# Nanobody variants against phosphopantetheine adenylyltransferase

The target is phosphopantetheine adenylyltransferase from Clostridia.

Target sequence: MKIAVYSGTFDPVTNGHLSVLERGARLFDHVYVAVARQNYKSNLFNTEERLILLEDAVRCMANVTVEAFDGLLVDFAKEKGAVGILRGLRVITDFEYEMQMASFNKYLCPSIDTVYLTAAPEFSFVSSSMIRNIAELNGDVSAFVPSGVAEALREKYGYSDASSTPSL

Starting nanobody, numbered sequentially along the chain: EVQLVESGGGLVQPGGSLRLSCAASGFFFGLHRMSWVRQAPGKGLEWVATISYFGKNTDYVDSVKGRFTISRDNAKKSLYLQMNSLRAEDTAVYYCAKLARESGRVESRGQGTLVTVSS

Co-folded model of the target and the binder:
Amino acid sequence: MKIAVYSGTFDPVTNGHLSVLERGARLFDHVYVAVARQNYKSNLFNTEERLILLEDAVRCMANVTVEAFDGLLVDFAKEKGAVGILRGLRVITDFEYEMQMASFNKYLCPSIDTVYLTAAPEFSFVSSSMIRNIAELNGDVSAFVPSGVAEALREKYGYSDASSTPSL
Amino acid sequence: EVQLVESGGGLVQPGGSLRLSCAASGFFFGLHRMSWVRQAPGKGLEWVATISYFGKNTDYVDSVKGRFTISRDNAKKSLYLQMNSLRAEDTAVYYCAKLARESGRVESRGQGTLVTVSS
Repeated sequence: MKIAVYSGTFDPVTNGHLSVLERGARLFDHVYVAVARQNYKSNLFNTEERLILLEDAVRCMANVTVEAFDGLLVDFAKEKGAVGILRGLRVITDFEYEMQMASFNKYLCPSIDTVYLTAAPEFSFVSSSMIRNIAELNGDVSAFVPSGVAEALREKYGYSDASSTPSL
Repeated sequence: EVQLVESGGGLVQPGGSLRLSCAASGFFFGLHRMSWVRQAPGKGLEWVATISYFGKNTDYVDSVKGRFTISRDNAKKSLYLQMNSLRAEDTAVYYCAKLARESGRVESRGQGTLVTVSS
């Protein structure tokens, strides 16, 4: 049984992330989507919000589990019996950072390798930071994120029609 | 299976306060707008208040503005209505309502909790 851990901030999850995850889910028997429990001051969504959005986005993927974790990613991966850490390659990927982290994680846990997968071409330019920037200006991001994420972004920036009177 | 269970209703004097609770299960609570709706004796359903996914945006029917506060706790999958300065006209069965994500229609509601405001 080949298990992978797909790590990221997911602030928010995008169709670029899902594209990589779907490809990883075909290569591994199970994938854990790992969200660090720590909330950084600069995050748009807190940990609970990111978990909710991720769980909704992956609800139809039978071999995918979303979990928060504390501490080092390699320790979480080891606890899950993972053989690989899955990361996405996109046009915006910081390769120096990725190479440093992959090397450090291999040093800490030699039995686990980092596996890089490309996003689908139509999502290769999508980043959470670009999505947050467009959404802050009330731009339409619905082509690049799950529908739940699009709605959550509008709420965070005060553009949501979600508080309007419901149909009874 | 979607379940919405209201509690906290009762008899209260005019000017009094009550806090209604709704326990939710069977769906992704944090990705649904939630509402309170009410039905006074012999009348149709009236929308009372709506709260957005993460609680940032709220809206109220004019007759309760300034007196009622809707809130939610996504970790506990719970919806609340704090009702202050209650009036006889607030007497109704209060329902917790789950709204459809796209249309905003009431998709599900609970059995309700009775609030009676009387001397």

The binding outcomes given here are computed from predicted structures, and neither the outcomes nor the structures are measured.

1. The first candidate carries F54N in CDR2, and predicted binding is much weaker. In the starting design, which serves as the parent sequence, Phe54 lies against the target's Phe45, Glu49, Ala152 and Glu155, while its backbone hydrogen-bonds to Glu155. With asparagine, the nanobody has no reliable placement on the target. A small polar amide probably cannot cover the surface that the phenyl ring buries, and Phe54 is kept.

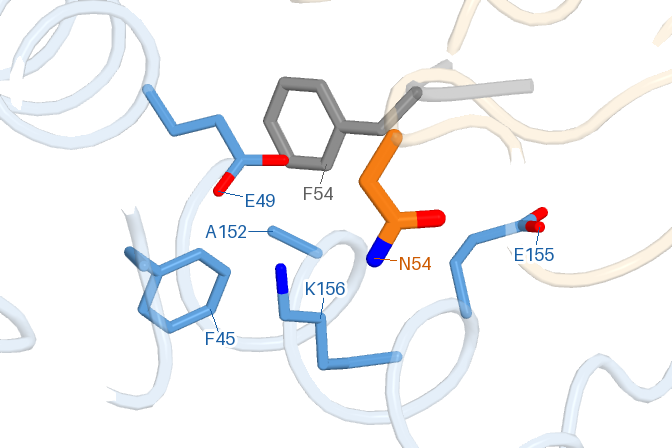
F54N is shown with the old side chain in gray, the new one in orange, and target residues including Phe45, Glu49, Ala152 and Glu155 in blue. These views use one predicted model apiece and draw its polar contacts as dashes; the text follows the consensus of the predictions, so the two can differ.

2. R33K, in CDR1, leaves predicted binding about the same. Arg33 donates a hydrogen bond to the backbone of target Ser164, whereas lysine reaches the backbone of Asp161 in the same terminal loop. Both side chains are long, flexible and positive, so one backbone contact seems to stand in for the other. The parent sequence retains arginine.

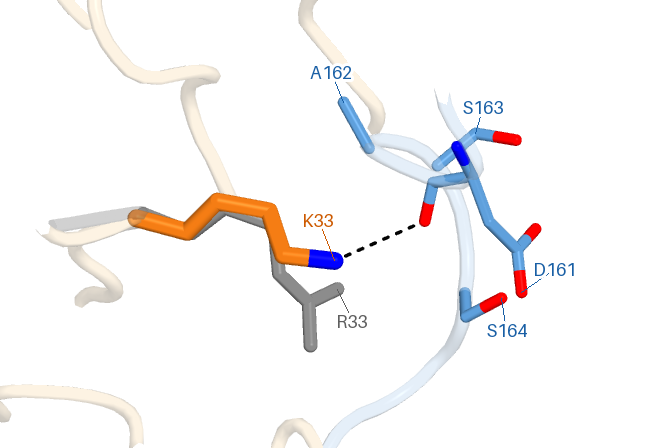
R33K is shown beside the target stretch from Asp161 to Ser164.

3. The paired CDR2 changes Y53L/F54W are predicted to weaken binding. The binder's Tyr53 hydrogen-bonds to target Glu151 and rests against Glu151 and Glu155, next to the patch covered by its neighbour Phe54. The candidate cannot be positioned with confidence, so its new contacts are unknown. The lost hydroxyl, the bulkier indole or both could be responsible, and neither change is adopted from this candidate.

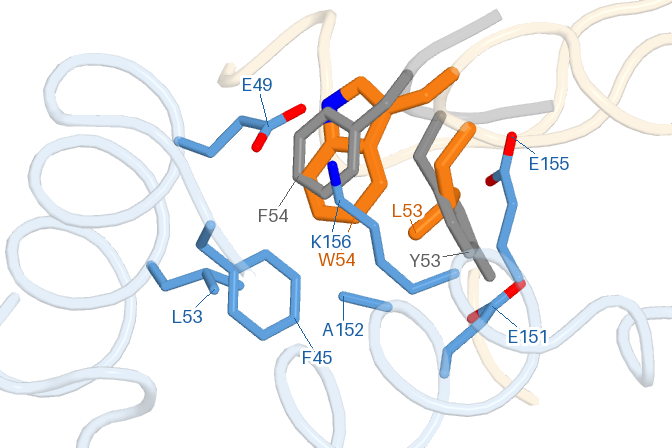
Y53L/F54W is shown among target residues including Phe45, Glu49, Glu151 and Glu155.

4. With T50D/G55A, also in CDR2, the modelled interaction gets weaker. Thr50 only grazes the target's Ala162 and Pro166, and the backbone of Gly55 hydrogen-bonds to target Glu155. No dependable arrangement emerges for the altered pair. Aspartate may bring a charge where it has no partner, or alanine may disturb a turn that needs glycine's backbone freedom, but these effects cannot be separated. Both original residues stay.

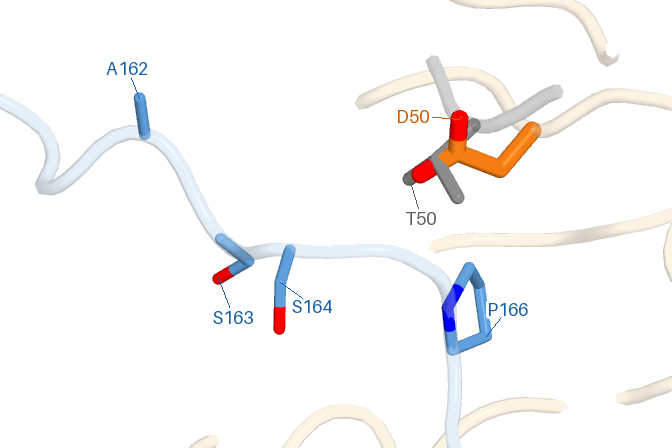
The T50D change is shown near target Ala162, Ser163, Ser164 and Pro166.

5. Predicted binding is weaker with R101N in CDR3. Arg101 forms a salt bridge with Asp56 on a target helix, although it also sits near the like charge of target Arg59. The asparagine candidate's position on the target is uncertain. A short neutral side chain would give up both the attraction and the repulsion, which suggests that arginine is favorable on balance. It remains in the parent sequence.

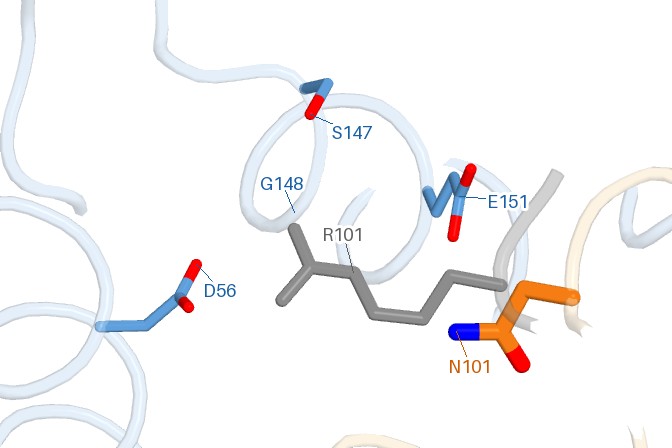
R101N is shown with target Asp56, Ser147, Gly148 and Glu151.

6. The CDR2 change N57R makes no appreciable difference to predicted binding. Asn57 has only glancing contact with the target's Glu155 and Ser160, and arginine instead leans on target Gly158. The added charge finds no salt bridge, consistent with a position at the rim of the interface. The change is not carried forward.

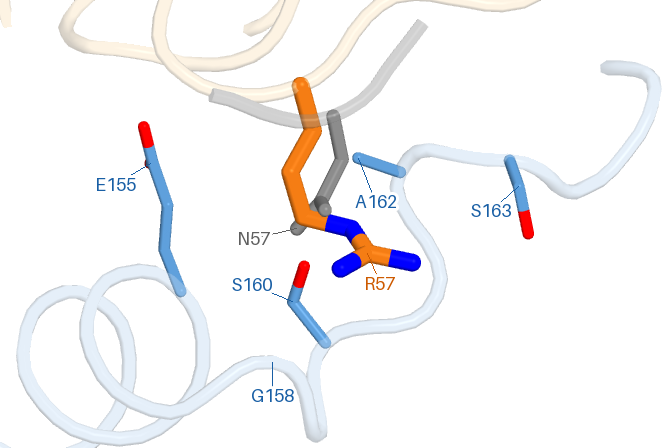
N57R is shown near target residues including Glu155, Gly158 and Ser160.

7. Y53L/G104N, spanning CDR2 and CDR3, is predicted to strengthen binding. At binder position 53, leucine gives up tyrosine's hydrogen bond to target Glu151 but fits against Glu151 and Ala152, preserving the backbone bond to Glu155. Gly104 scarcely meets the target's tail, whereas Asn104 lies against Ser164 and Pro166, hydrogen-bonds to the backbone of Thr165, and pairs backbone to backbone with Ser167. The binder's Arg105 loses its contact with Ser167. A closer hold on the tail is a plausible explanation, though neither change is tested alone. This candidate becomes the parent sequence.

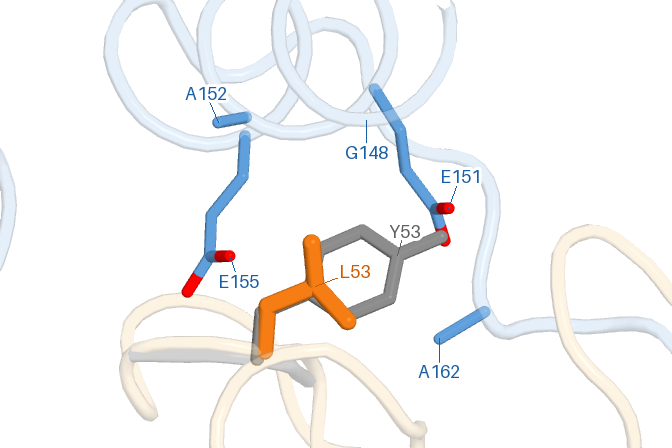
The Y53L change is shown with target residues including Glu151, Ala152 and Glu155.

8. The modelled interaction gets much weaker with S52Y in CDR2. Ser52 sits against target Glu155 and hydrogen-bonds to it, joining the backbone of binder residues 53 to 56 around the same glutamate. The tyrosine candidate yields no trustworthy binding geometry. Tyrosine also has a hydroxyl, but carries it at the end of a large ring that probably cannot fit this compact arrangement. Serine is retained.

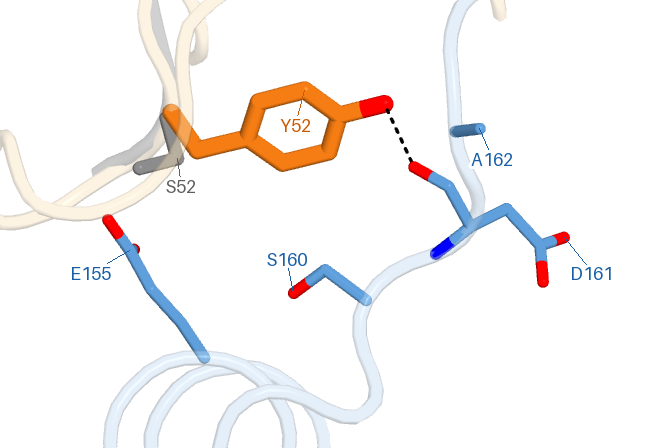
S52Y is shown beside target Glu155, Ser160, Asp161 and Ala162.

9. F54W, now made alone, is predicted to weaken binding greatly. The parent's Phe54 still nestles among target Phe45, Glu49, Ala152 and Glu155, while the tryptophan candidate cannot be placed reliably. Aromatic character by itself appears insufficient, and the larger indole may not fit between the target's helices. Phenylalanine stays at this position.

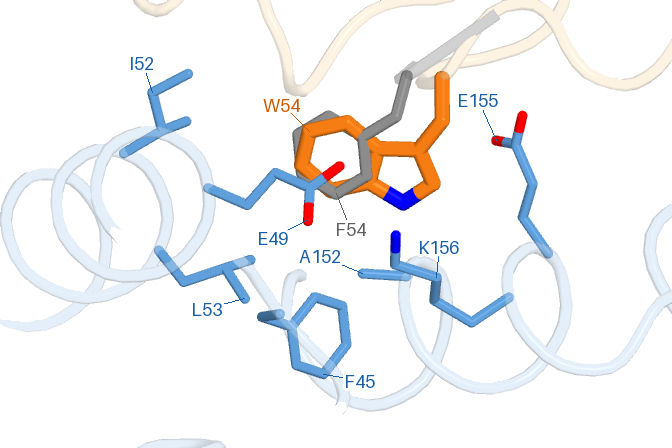
F54W is shown among target residues including Phe45, Glu49, Ile52, Ala152 and Glu155.

10. With V106T in CDR3, predicted binding is stronger. Val106 pairs its backbone with that of target Ser167 and touches Leu168. Threonine preserves the pairing and adds further hydrogen bonding to Ser167, while the binder's framework residue Val37 takes over the contact with Leu168. Threonine has nearly the shape of valine, with a hydroxyl replacing a methyl, which probably suits the exposed polar groups of the tail. The change enters the parent sequence.

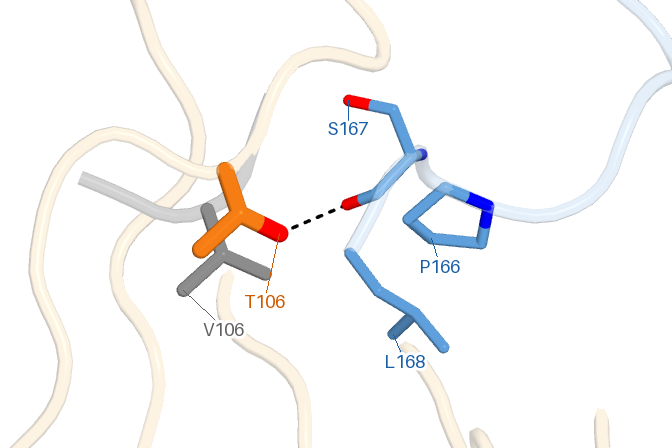
V106T is shown alongside target Pro166, Ser167 and Leu168.

11. Combining changes in CDR1 and CDR2, R33E/F54I makes predicted binding much weaker. In the current parent sequence, Arg33 forms a salt bridge with target Glu151, and Phe54 touches the target's Leu53 as well as its earlier partners. The candidate's orientation is unresolved. Glutamate could repel Glu151, and branched isoleucine could fit poorly where a flat ring lay, but the share of each is unknown. Neither change is kept.

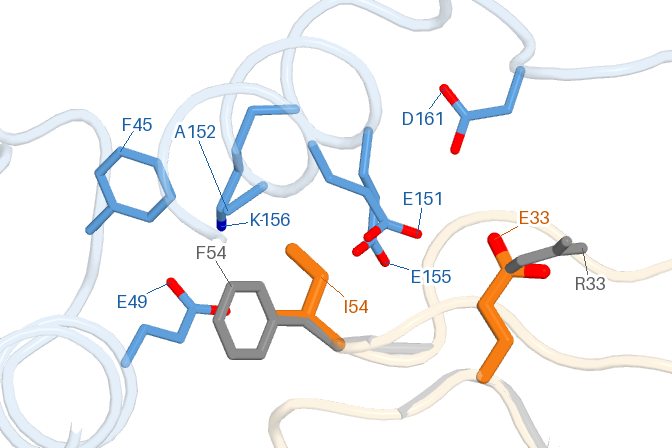
R33E/F54I is laid onto the parent's pose, with target residues including Phe45, Glu49, Glu151 and Glu155.

12. F28T in CDR1 makes the modelled interaction much stronger. Phe28 rests against the target's Asp56 and Arg59, both charged. Threonine stays in contact with Asp56 and also hydrogen-bonds to it, so a small hydroxyl side chain seems to suit this polar surface better than a phenyl ring. Nearby, the binder's Leu31 shifts from target Ile52 to target Leu53 and Gly148. Binder Phe54 loses its contact with target Leu53, and binder Lys56 its packing against target Lys156. This resettling may also contribute, and Thr28 is carried forward.

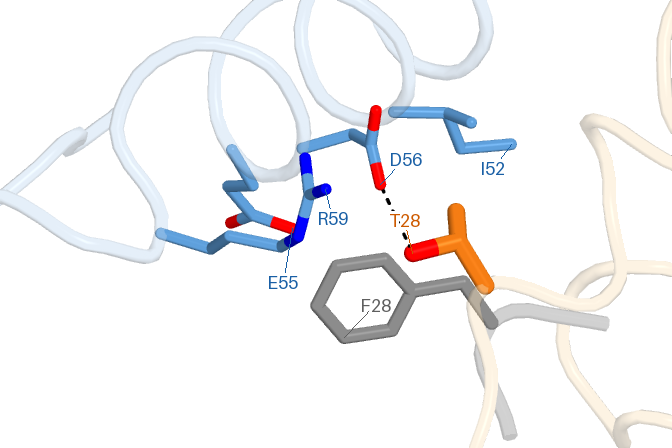
F28T is shown with target Ile52, Glu55, Asp56 and Arg59.

13. For T28I/E102D, in CDR1 and CDR3, predicted binding is much weaker. Ile28 still touches target Asp56 but has no hydroxyl to bond with it. The shorter Asp102 loses glutamate's hydrogen bond to the backbone of target Gly148 and gains a salt bridge with Arg154, while bringing its charge close to that of Glu151. The binder's Arg33 loses its salt bridge with Glu151, and its Leu31 moves back to target Ile52. The new ion pair apparently does not offset the rest, although the loss cannot be assigned to either change. The parent sequence stands.

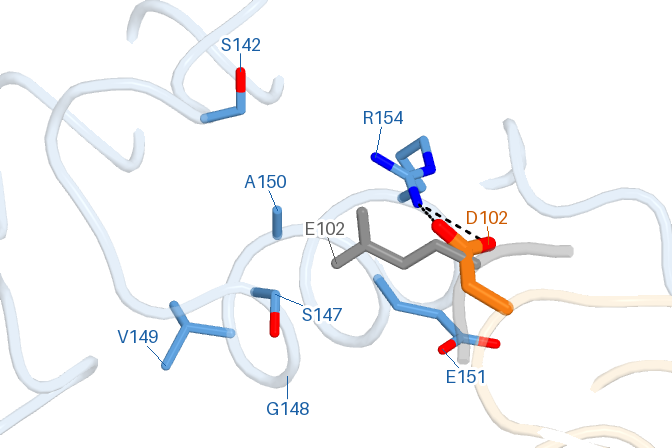
The E102D change is shown among target residues including Gly148, Glu151 and Arg154.

14. L53I in the binder's CDR2 is predicted to weaken binding. Leucine lies against both Glu151 and Ala152 of the target. Isoleucine keeps the Glu151 contact and the backbone bond to Glu155 but no longer reaches Ala152, and binder Leu31 loses touch with target Gly148. Since the two side chains are isomers, the position of the branch probably decides how well they fit this helix. Leucine is kept.

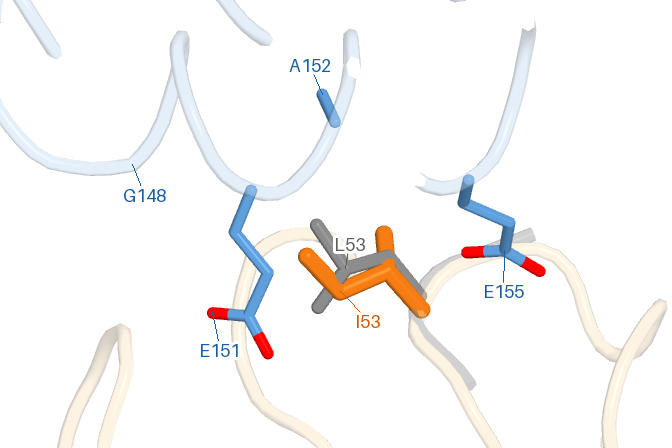
L53I is shown beside target Gly148, Glu151, Ala152 and Glu155.

15. With R101H in CDR3, the modelled interaction gets much weaker. In this parent sequence, Arg101 hydrogen-bonds to the side chain and backbone of target Ser147 in addition to its salt bridge with Asp56. Histidine merely brushes Ser147, Gly148 and Glu151. Among other shifts, the binder's framework loses the bond from Ala75 to target Glu48 and gains a contact from Leu45 to target Leu168. Like asparagine, the mostly neutral histidine probably lacks the necessary reach and charge, and arginine stays.

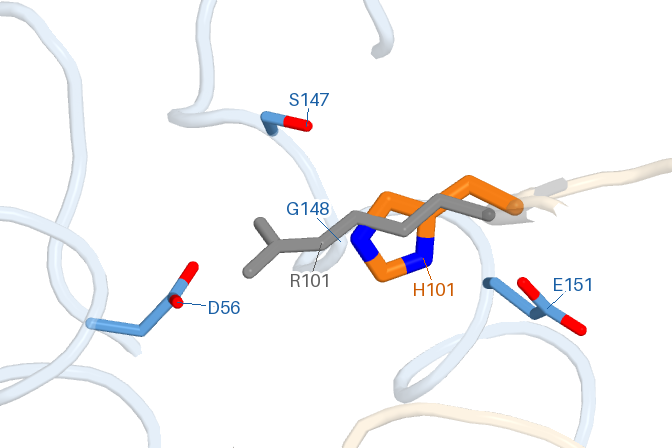
R101H is shown with target Asp56, Ser147, Gly148 and Glu151.

16. The charge reversal K56E in CDR2 leaves predicted binding essentially unchanged. Both side chains lie against target Glu155, and the backbone hydrogen bond to it persists. Glutamate trades lysine's bond to the backbone of target Lys156 for a salt bridge with that residue, but approaches the negative Glu49 and Glu155. Attraction and repulsion may roughly cancel, and the parent sequence keeps lysine.

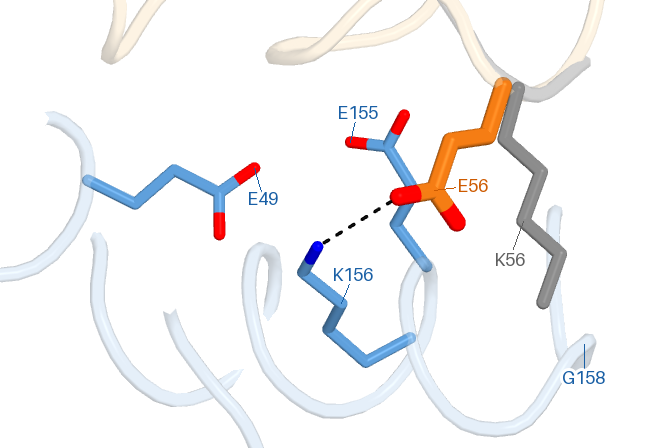
K56E is shown near target Glu49, Glu155, Lys156 and Gly158.

The best design of the series is candidate 12, which carries F28T/Y53L/G104N/V106T. Its predicted binding is much stronger than that of the starting design, and its interface is modelled with confidence.

Final sequence: EVQLVESGGGLVQPGGSLRLSCAASGFTFGLHRMSWVRQAPGKGLEWVATISLFGKNTDYVDSVKGRFTISRDNAKKSLYLQMNSLRAEDTAVYYCAKLARESNRTESRGQGTLVTVSS

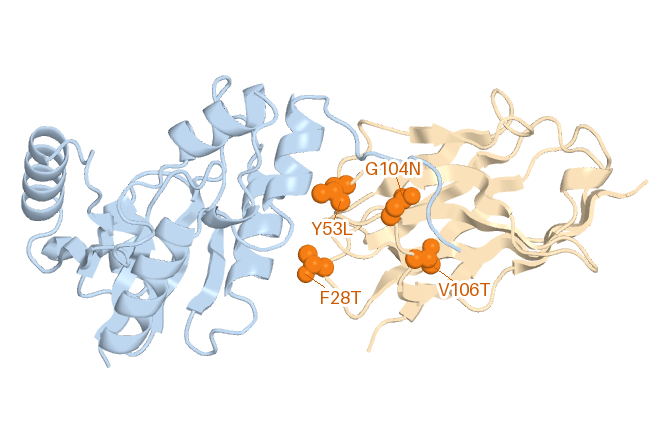
The whole final complex is shown with the target in pale blue, the binder in pale orange, and the side chains of F28T/Y53L/G104N/V106T as orange spheres.

The predictions favor a binder whose CDR2 wraps closely around target Glu155, using a small hydroxyl at Ser52 and the backbone of residues 53 to 56. Shape matters within this loop. Binder position 53 does better with leucine than isoleucine against target Glu151 and Ala152, and position 54 does best with phenylalanine on the patch formed by Phe45, Glu49, Ala152 and Glu155.

Around that core, the favored side chains are mostly polar. Target Asp56 is served by a small hydrogen-bond donor at binder position 28 and a long, positive arginine at 101. Position 33 accepts either arginine or lysine in the starting design, with arginine pairing with target Glu151 in the final one. Along the target's tail, the predictions favor threonine at 106 for bonding to Ser167. The binder's Asn104 lies there too, though its benefit is seen only together with Y53L.

The substitutions tried at binder positions 56 and 57 are tolerated without predicted gain. The models argue against bulk at 52, asparagine or tryptophan at 54, a phenyl ring at 28, and shorter, neutral residues at 101. T50D/G55A, R33E/F54I and T28I/E102D are disfavored as pairs, with the cost of each individual change unresolved.